Biochemist: The target is a zinc-binding dehydrogenase from Chloroflexota.

Target sequence: MRAARVTAFGPVEDIKVAEVERPVPASGQVLVRIAAAGVNFADTGMVRGTARRSEPPFSPGVEAAGVIEEANGAAADLVPGTRVVYWDPVPAAFAEYAVVDGWRCVPVPDDVPDDVAVALMVQGATAHYLTHDVSHLAAGQSCLVYSAAGGVGHLIVQIARMLGARPLAVVGSDDKAALVRELGADVVINRTTQNVLEATRAATAGEGADAVYDAVGAATIEASLRATRKGGICVLYGGASGPVSEIPDELTTGITYQRTGLATYLADAEAFRGRMAQLFAWYREGKVVPRVGGTYSLDQTGEALAAIASGQTTGKLIIKP

Starting minibinder: MLSKEERETLVKFIAIDLDIEEDEEIIKLLLKNFKENSIEDVQEKFKKRFDGFELVIKKFKNR

Backbone model:
Amino acid sequence: MRAARVTAFGPVEDIKVAEVERPVPASGQVLVRIAAAGVNFADTGMVRGTARRSEPPFSPGVEAAGVIEEANGAAADLVPGTRVVYWDPVPAAFAEYAVVDGWRCVPVPDDVPDDVAVALMVQGATAHYLTHDVSHLAAGQSCLVYSAAGGVGHLIVQIARMLGARPLAVVGSDDKAALVRELGADVVINRTTQNVLEATRAATAGEGADAVYDAVGAATIEASLRATRKGGICVLYGGASGPVSEIPDELTTGITYQRTGLATYLADAEAFRGRMAQLFAWYREGKVVPRVGGTYSLDQTGEALAAIASGQTTGKLIIKP
Amino acid sequence: MLSKEERETLVKFIAIDLDIEEDEEIIKLLLKNFKENSIEDVQEKFKKRFDGFELVIKKFKNR
């Protein structure tokens, strides 16, 4: 099979496609013929070697949608010909085929395209758990959303609108402002021309946001904590600007500050299927519609990774092997 | 008491599941705490800050 290969940790631009052996599903696994693989910012760290989930050689990518080619003792509904979407924290998805544990696979409804299904997997499930399980976002509440035109951020904005909440959307340019307003942003904050903390306080009667969803980390976390109202929650769920040092106790007095990861909220088959069933329902109702910001061939894997690393993309980036 | 290999394995599970693999200061802090304290004491210390900390420790114990 053809696969994007990391043969040594290095620049994302250096990744090449190679011919490799097709994997064979072990007991409880399925072989997926990949139609669309999702690109996430975290993939860049795995290629560079700053996040060492696998040692070279390996193929990047932690999620895909496709068709079951072969099954080996997986669940009864996971048979050859079934369309599925999956997430696996062990990278392999930037390839023509991948093996994955059957419990990580969710059947995709016939009316959901493969690129939509994969856009709702990692990024959709993240937006879902942040707004529901972690923050319990409710009608009339405000939420500060960093990278609001990005993959997770643009889904949070839509979910917040659907819930009757007030998304305060942070963007890196004025051209992204129109997008996030269309998606339901109550206030748009351009971080290159405005102070995010001051703009958040101005939009919330001086109190701060009920929830803050921070994907950026080192560059933003102090402002995010100060922008959280007393009794509110600040969730750090990414680190696009680098790791976060210890936080002074003063900055977290009277608020909840948590670090989260997707594995907690996709811990078993019931969590995978239940969370994805809700996301598919919202899509089919027109309430949460992922945007595909770029589509790449397998040979363009380095271009896709460079694009997401630039911080200038919107929506979901997809690799079609 | 965890061996050095067991501490490294547990902290790797934590780092992957909580998406902190690139946070070198946090990884060093966790390794030091598991070296110097019981699993139960470390869990009590960090469970409010790290959502899912108790779950990943349970996953490690059941491997």

Structural biologist: All structures and binding effects here are computed predictions, not measurements.

Biochemist: The first step puts threonine in place of binder Lys48 and leucine in place of Asp51. Can this out-bind the starting design, our template?

Structural biologist: No, it is predicted to fall far short, with no reliable pose. Lys48 only grazes the target, but loop residue Asp51 pairs backbones with target Arg259 and hydrogen-bonds to Tyr265. Leucine's side chain cannot hydrogen-bond, which may matter, though either change could be responsible.

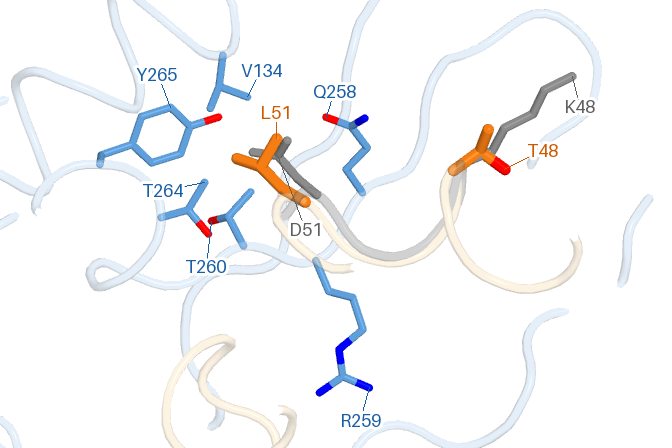
Leu51 and Thr48 (orange) overlaid on the template's pose and old side chains (gray), near target Arg259 and Tyr265 (blue). The close-ups each come from a single predicted structure, whose polar contacts are dashed; the text goes by what most predictions agree on, which may be fewer bonds.

Biochemist: Rate glutamine in place of both Lys48 and Arg49.

Structural biologist: Very harmful to binding, most likely. In helix 3, Arg49 makes a backbone hydrogen bond with target Arg259. Glutamine could in principle keep that bond, so the contacts don't explain why no convincing complex emerges.

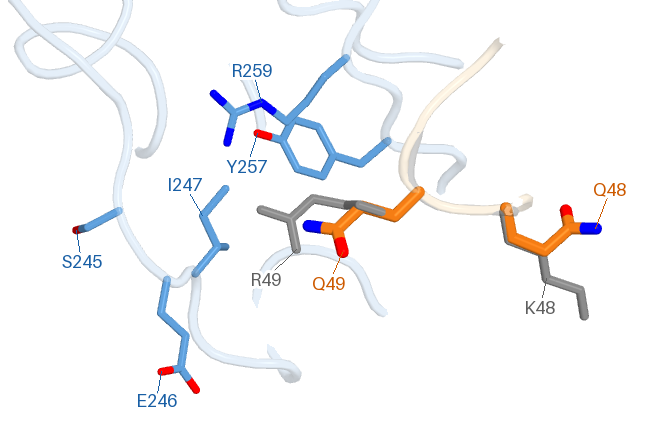
The changes to Gln48 and Gln49, near target Tyr257 and Arg259.

Biochemist: Does asparagine in place of Asp19, with arginine in place of Lys59, give the target a stronger partner?

Structural biologist: Yes, a stronger predicted partner, and our new template. Loop residue 19 gives up its salt bridge with target Arg53, and now just brushes that residue, Tyr237 and Arg259 through Gly261. Position 59, in helix 4, has no steady contact before or after, and binder Glu22 leaves target Ala51. These contacts don't account for the gain.

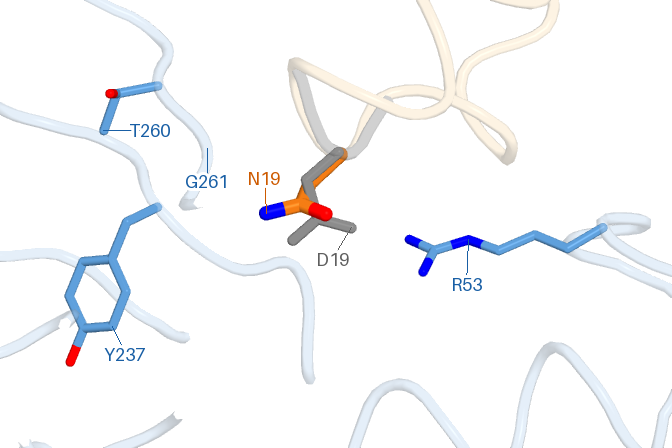
Asparagine in place of Asp19, near target Arg53, Tyr237 and Thr260.

Biochemist: Can phenylalanine in place of Leu18, plus leucine in place of Phe50, out-bind that template?

Structural biologist: No, it falls far short in the prediction and cannot be placed reliably. Leu18, in helix 1, skims target Arg259 through Gly261, while loop residue Phe50 rests against Arg259. Aromatic rings suit arginine's flat, charged end, so losing this ring may hurt, as might the added bulk at 18.

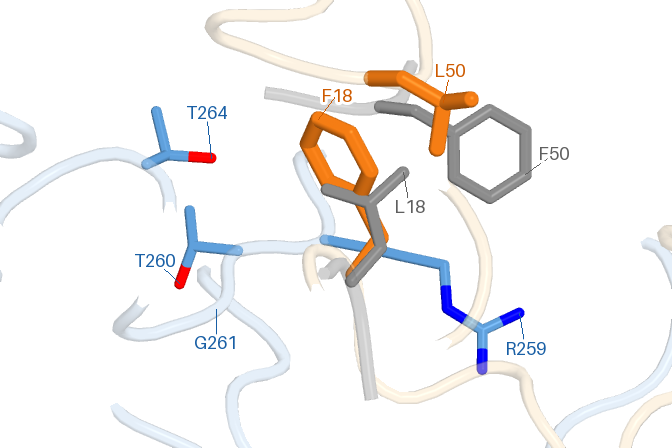
The changes to Phe18 and Leu50, near target Arg259 and Thr260.

Biochemist: How do you rate arginine in place of Glu21 and isoleucine in place of Glu25?

Structural biologist: Most likely very harmful, leaving the pose uncertain. Loop residue Glu21 lies against target Ala51 and forms a salt bridge with Arg53, so a positive charge there plausibly turns attraction into repulsion. Glu25, in helix 2, hardly reaches target Ser245.

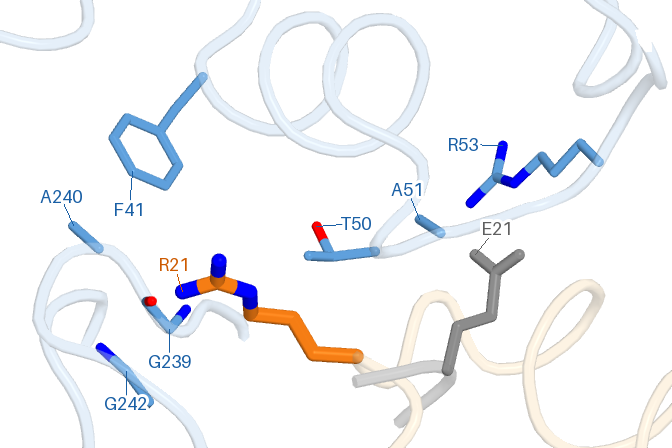
Arginine in place of Glu21, overlaid on the template's pose near target Ala51 and Arg53.

Biochemist: Is the partner stronger with arginine in place of Gly52 and aspartate in place of Glu54?

Structural biologist: Yes, stronger as modelled, and both changes join the template. The loop glycine only grazes target Thr264. Binder Arg52 reaches target Asp133 for a salt bridge, hydrogen-bonds to the Thr264 backbone, and lies along Thr264 and Tyr265, though binder Leu55 loses its packing on Thr264. Position 54 has no steady contact either way, so arginine is the likelier contributor, without being tested alone.

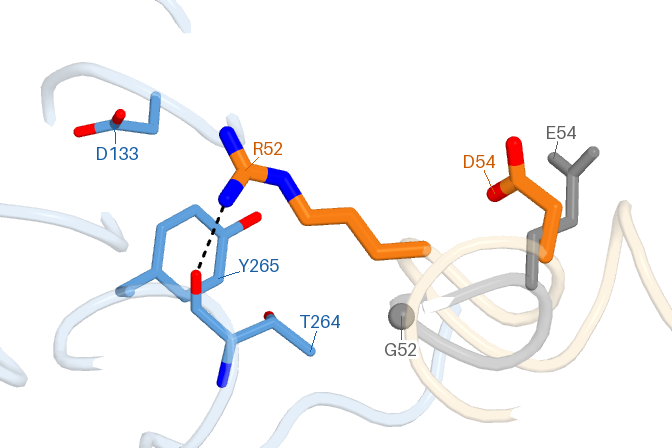
The changes to Arg52 and Asp54, with target Asp133, Thr264 and Tyr265.

Biochemist: Can a variant with serine in place of Glu21 and isoleucine in place of Leu55 out-bind the template?

Structural biologist: No, it is expected to fall short. Serine is short and uncharged, and the salt bridge with target Arg53 disappears, as does binder Glu22's hold on target Thr50. Ile55, in helix 4, settles against target Thr264, and binder Ile16 and Glu24 gain contacts, but apparently too little to compensate.

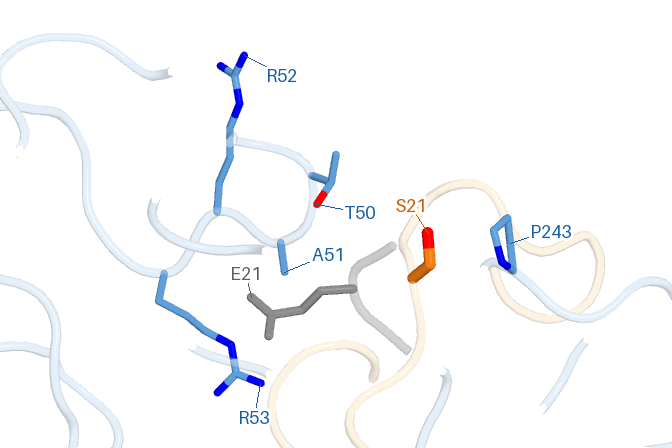
Serine in place of Glu21, near target Thr50, Arg53 and Pro243.

Biochemist: Rate histidine in place of Leu29 together with tryptophan in place of Phe50.

Structural biologist: Very harmful, the prediction says, with no dependable pose. Leu29, in helix 2, only skims target Glu246. Tryptophan remains aromatic but may be too large for phenylalanine's spot against target Arg259, though histidine could also be at fault.

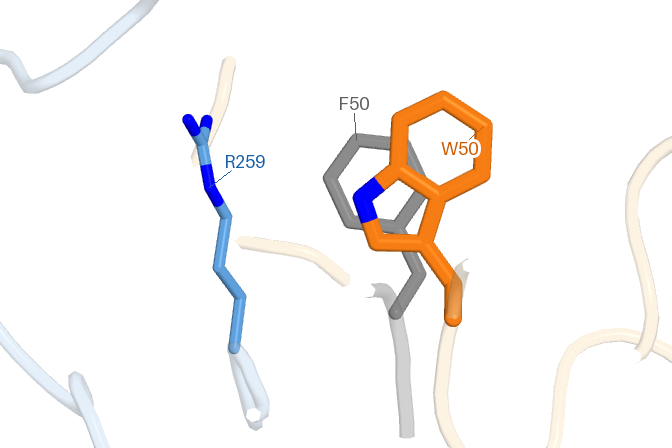
Tryptophan in place of Phe50, with target Arg259.

Biochemist: Would tyrosine in place of Glu25 and glutamate in place of Phe50 make a stronger partner?

Structural biologist: No, a far weaker one by prediction, with no clear placement. In this template, Glu25 hydrogen-bonds to target Ser245, which a bulky tyrosine could disrupt. Glutamate at 50 might seem a match for target Arg259, but its charge may not replace the ring's packing.

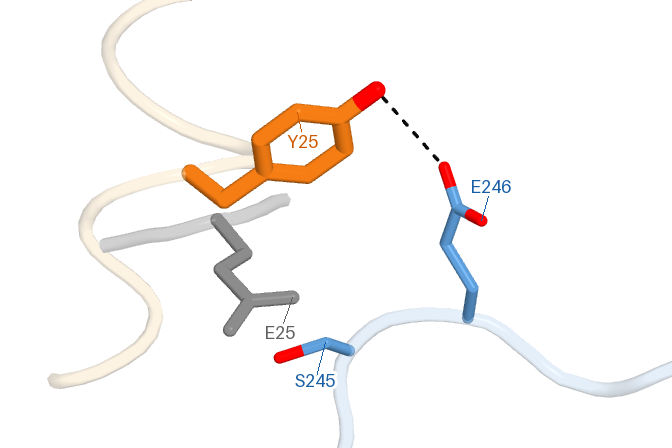
Tyrosine in place of Glu25, near target Ser245 and Glu246.

Biochemist: Can aspartate in place of both Glu22 and Glu25 beat the template?

Structural biologist: No, computed binding falls far short. Loop residue 22 loses its hydrogen bond to target Thr50, residue 25 loses target Ser245, and binder Asp23 no longer bonds to the backbone of target Val244. The charges are unchanged but each side chain is one carbon shorter, suggesting that reach matters.

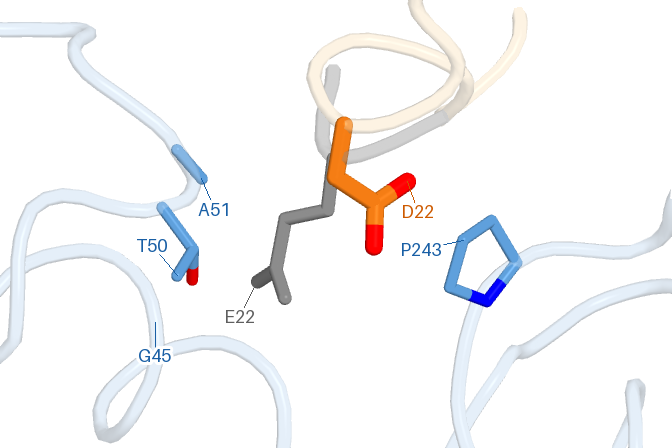
Aspartate in place of Glu22, near target Thr50 and Pro243.

Biochemist: What is your rating for glutamine in place of Glu21 with aspartate in place of Glu22?

Structural biologist: Very harmful, most likely, and no trustworthy complex results. Glutamine keeps the length but lacks the charge that pairs with target Arg53, while aspartate again shortens the reach toward target Thr50. Either could undermine this loop.

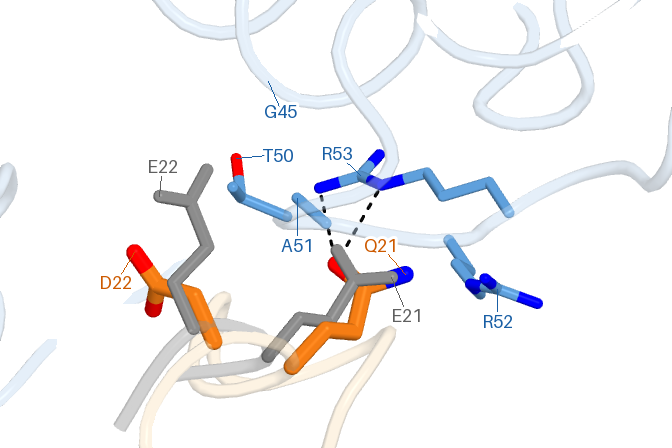
The changes to Gln21 and Asp22, near target Thr50, Ala51 and Arg53.

Biochemist: Does the target get a stronger partner with tyrosine in place of Leu18 and isoleucine in place of Gln43?

Structural biologist: Yes, it is predicted to, and this becomes the template. By now Leu18 rests on target Thr260; tyrosine's broader ring covers Arg259 too. Position 43, in helix 3, makes no steady contact in either form. Binder Arg59 gains a hydrogen bond to target Thr264, while binder Arg52 loses its bonds to Asp133 and the Thr264 backbone. The wider packing may explain the gain, but this step doesn't isolate it.

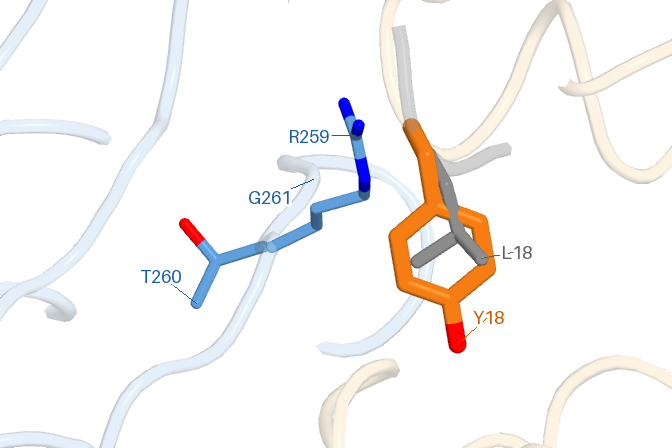
Tyrosine in place of Leu18, near target Arg259, Thr260 and Gly261.

Biochemist: Can threonine in place of Ile16, with leucine in place of Ile26, out-bind it?

Structural biologist: No, the two tie in the prediction, so the template stays. In helix 1, threonine still leans on target Arg53, perhaps because it branches like isoleucine. Residue 26, in helix 2, shifts from target Ser245 to Arg259. Binder Lys12 and Arg59 lose hydrogen bonds, and Asp23 its salt bridge with target Arg259, at no evident net cost.

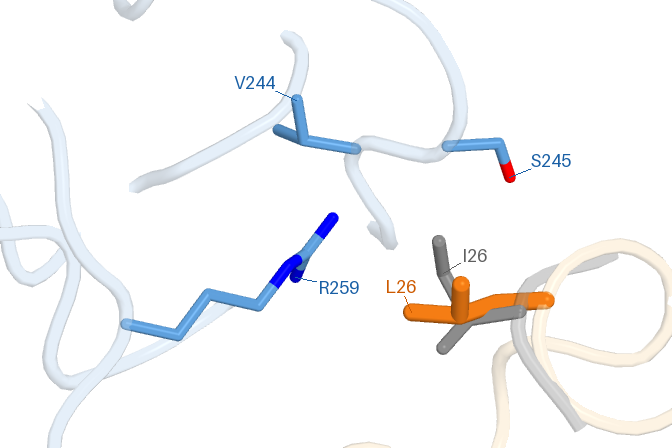
Leucine in place of Ile26, near target Ser245 and Arg259.

Biochemist: Rate tryptophan in place of Glu21 and leucine in place of Lys48.

Structural biologist: Very harmful to modelled binding. Tryptophan spreads over target Thr50, Ala51 and Arg52 and bonds to the Thr50 backbone, but forfeits the Arg53 salt bridge. Binder Lys12 and Arg59 also lose hydrogen bonds, though binder Arg52 regains one. Position 48 still only grazes target Tyr257 and Gln258. Bulk seems a poor substitute for charge at 21.

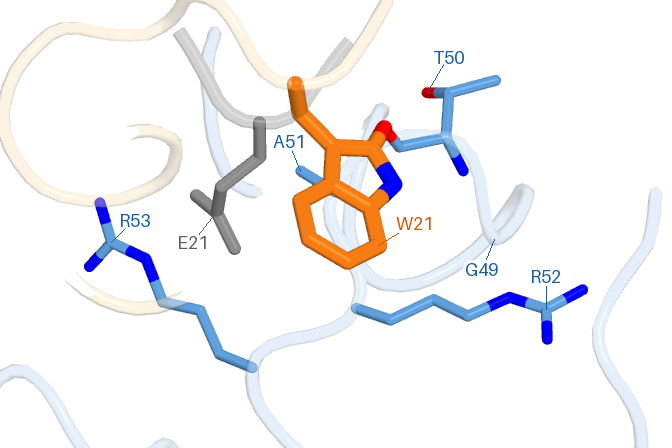
Tryptophan in place of Glu21, near target Thr50 through Arg53.

Biochemist: Do arginine in place of Lys47 and leucine in place of Arg49 yield a stronger partner?

Structural biologist: No, a much weaker one is expected, with its pose unresolved. Lys47, in helix 3, just brushes target Gln258. Here Arg49 adds a salt bridge with target Asp249 to its backbone pairing. Leucine cannot make that bridge, a plausible reason for the drop.

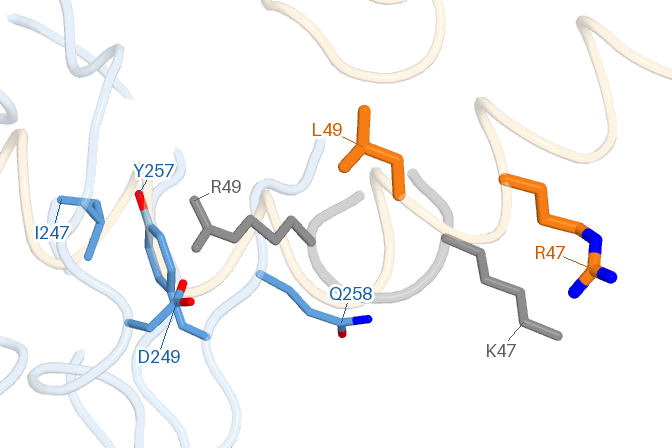
The changes to Arg47 and Leu49, overlaid on the template's pose near target Asp249 and Gln258.

Biochemist: Can methionine in place of Tyr18 and glutamate in place of Arg59 out-bind the template?

Structural biologist: No, predicted binding falls far short, without a credible pose. Methionine removes the ring lying on target Arg259 and Thr260. Arg59 stretches across target Ala263 and Ala267 and hydrogen-bonds to Thr264, which a shorter, acidic side chain may not manage.

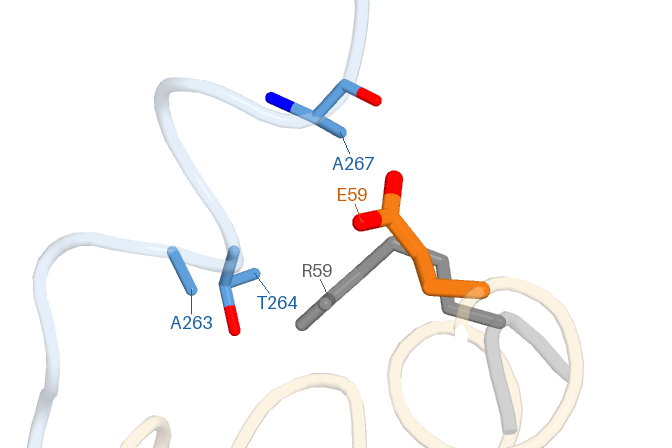
Glutamate in place of Arg59, near target Ala263, Thr264 and Ala267.

Biochemist: Which design is best overall?

Structural biologist: The one carrying Tyr18, Asn19, Ile43, Arg52, Asp54 and Arg59. It is predicted to bind far better than the start, with a confidently modelled interface.

Final sequence: MLSKEERETLVKFIAIDYNIEEDEEIIKLLLKNFKENSIEDVIEKFKKRFDRFDLVIKRFKNR

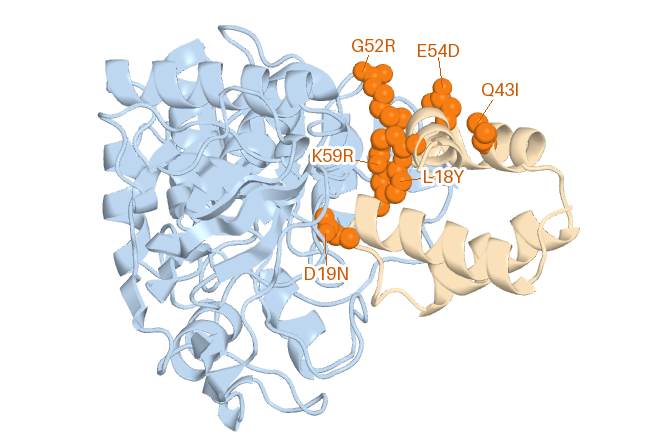
The final complex, with the target pale blue, the binder pale orange and side chains differing from the start as orange spheres.

Biochemist: What does this target want from a binder?

Structural biologist: The predictions favor surrounding target Arg259, with binder rings at Tyr18 and Phe50, an acid at Asp23, and backbone hydrogen bonds from Arg49 and Asp51. Those last two also supply a positive charge for target Asp249 and a polar partner for Tyr265. They favor glutamate at binder 21 for its charge toward target Arg53, and at 22 for its reach toward target Thr50. Long arginines at binder 52 and 59 appear to suit the target helix around Thr264.

Because changes come in pairs, individual roles remain inferences. Still, the predictions argue against removing the charge at binder 21 or 49, shortening the acids at 22 and 25, putting leucine at 51, or replacing Phe50 with leucine, glutamate or even the larger ring of tryptophan.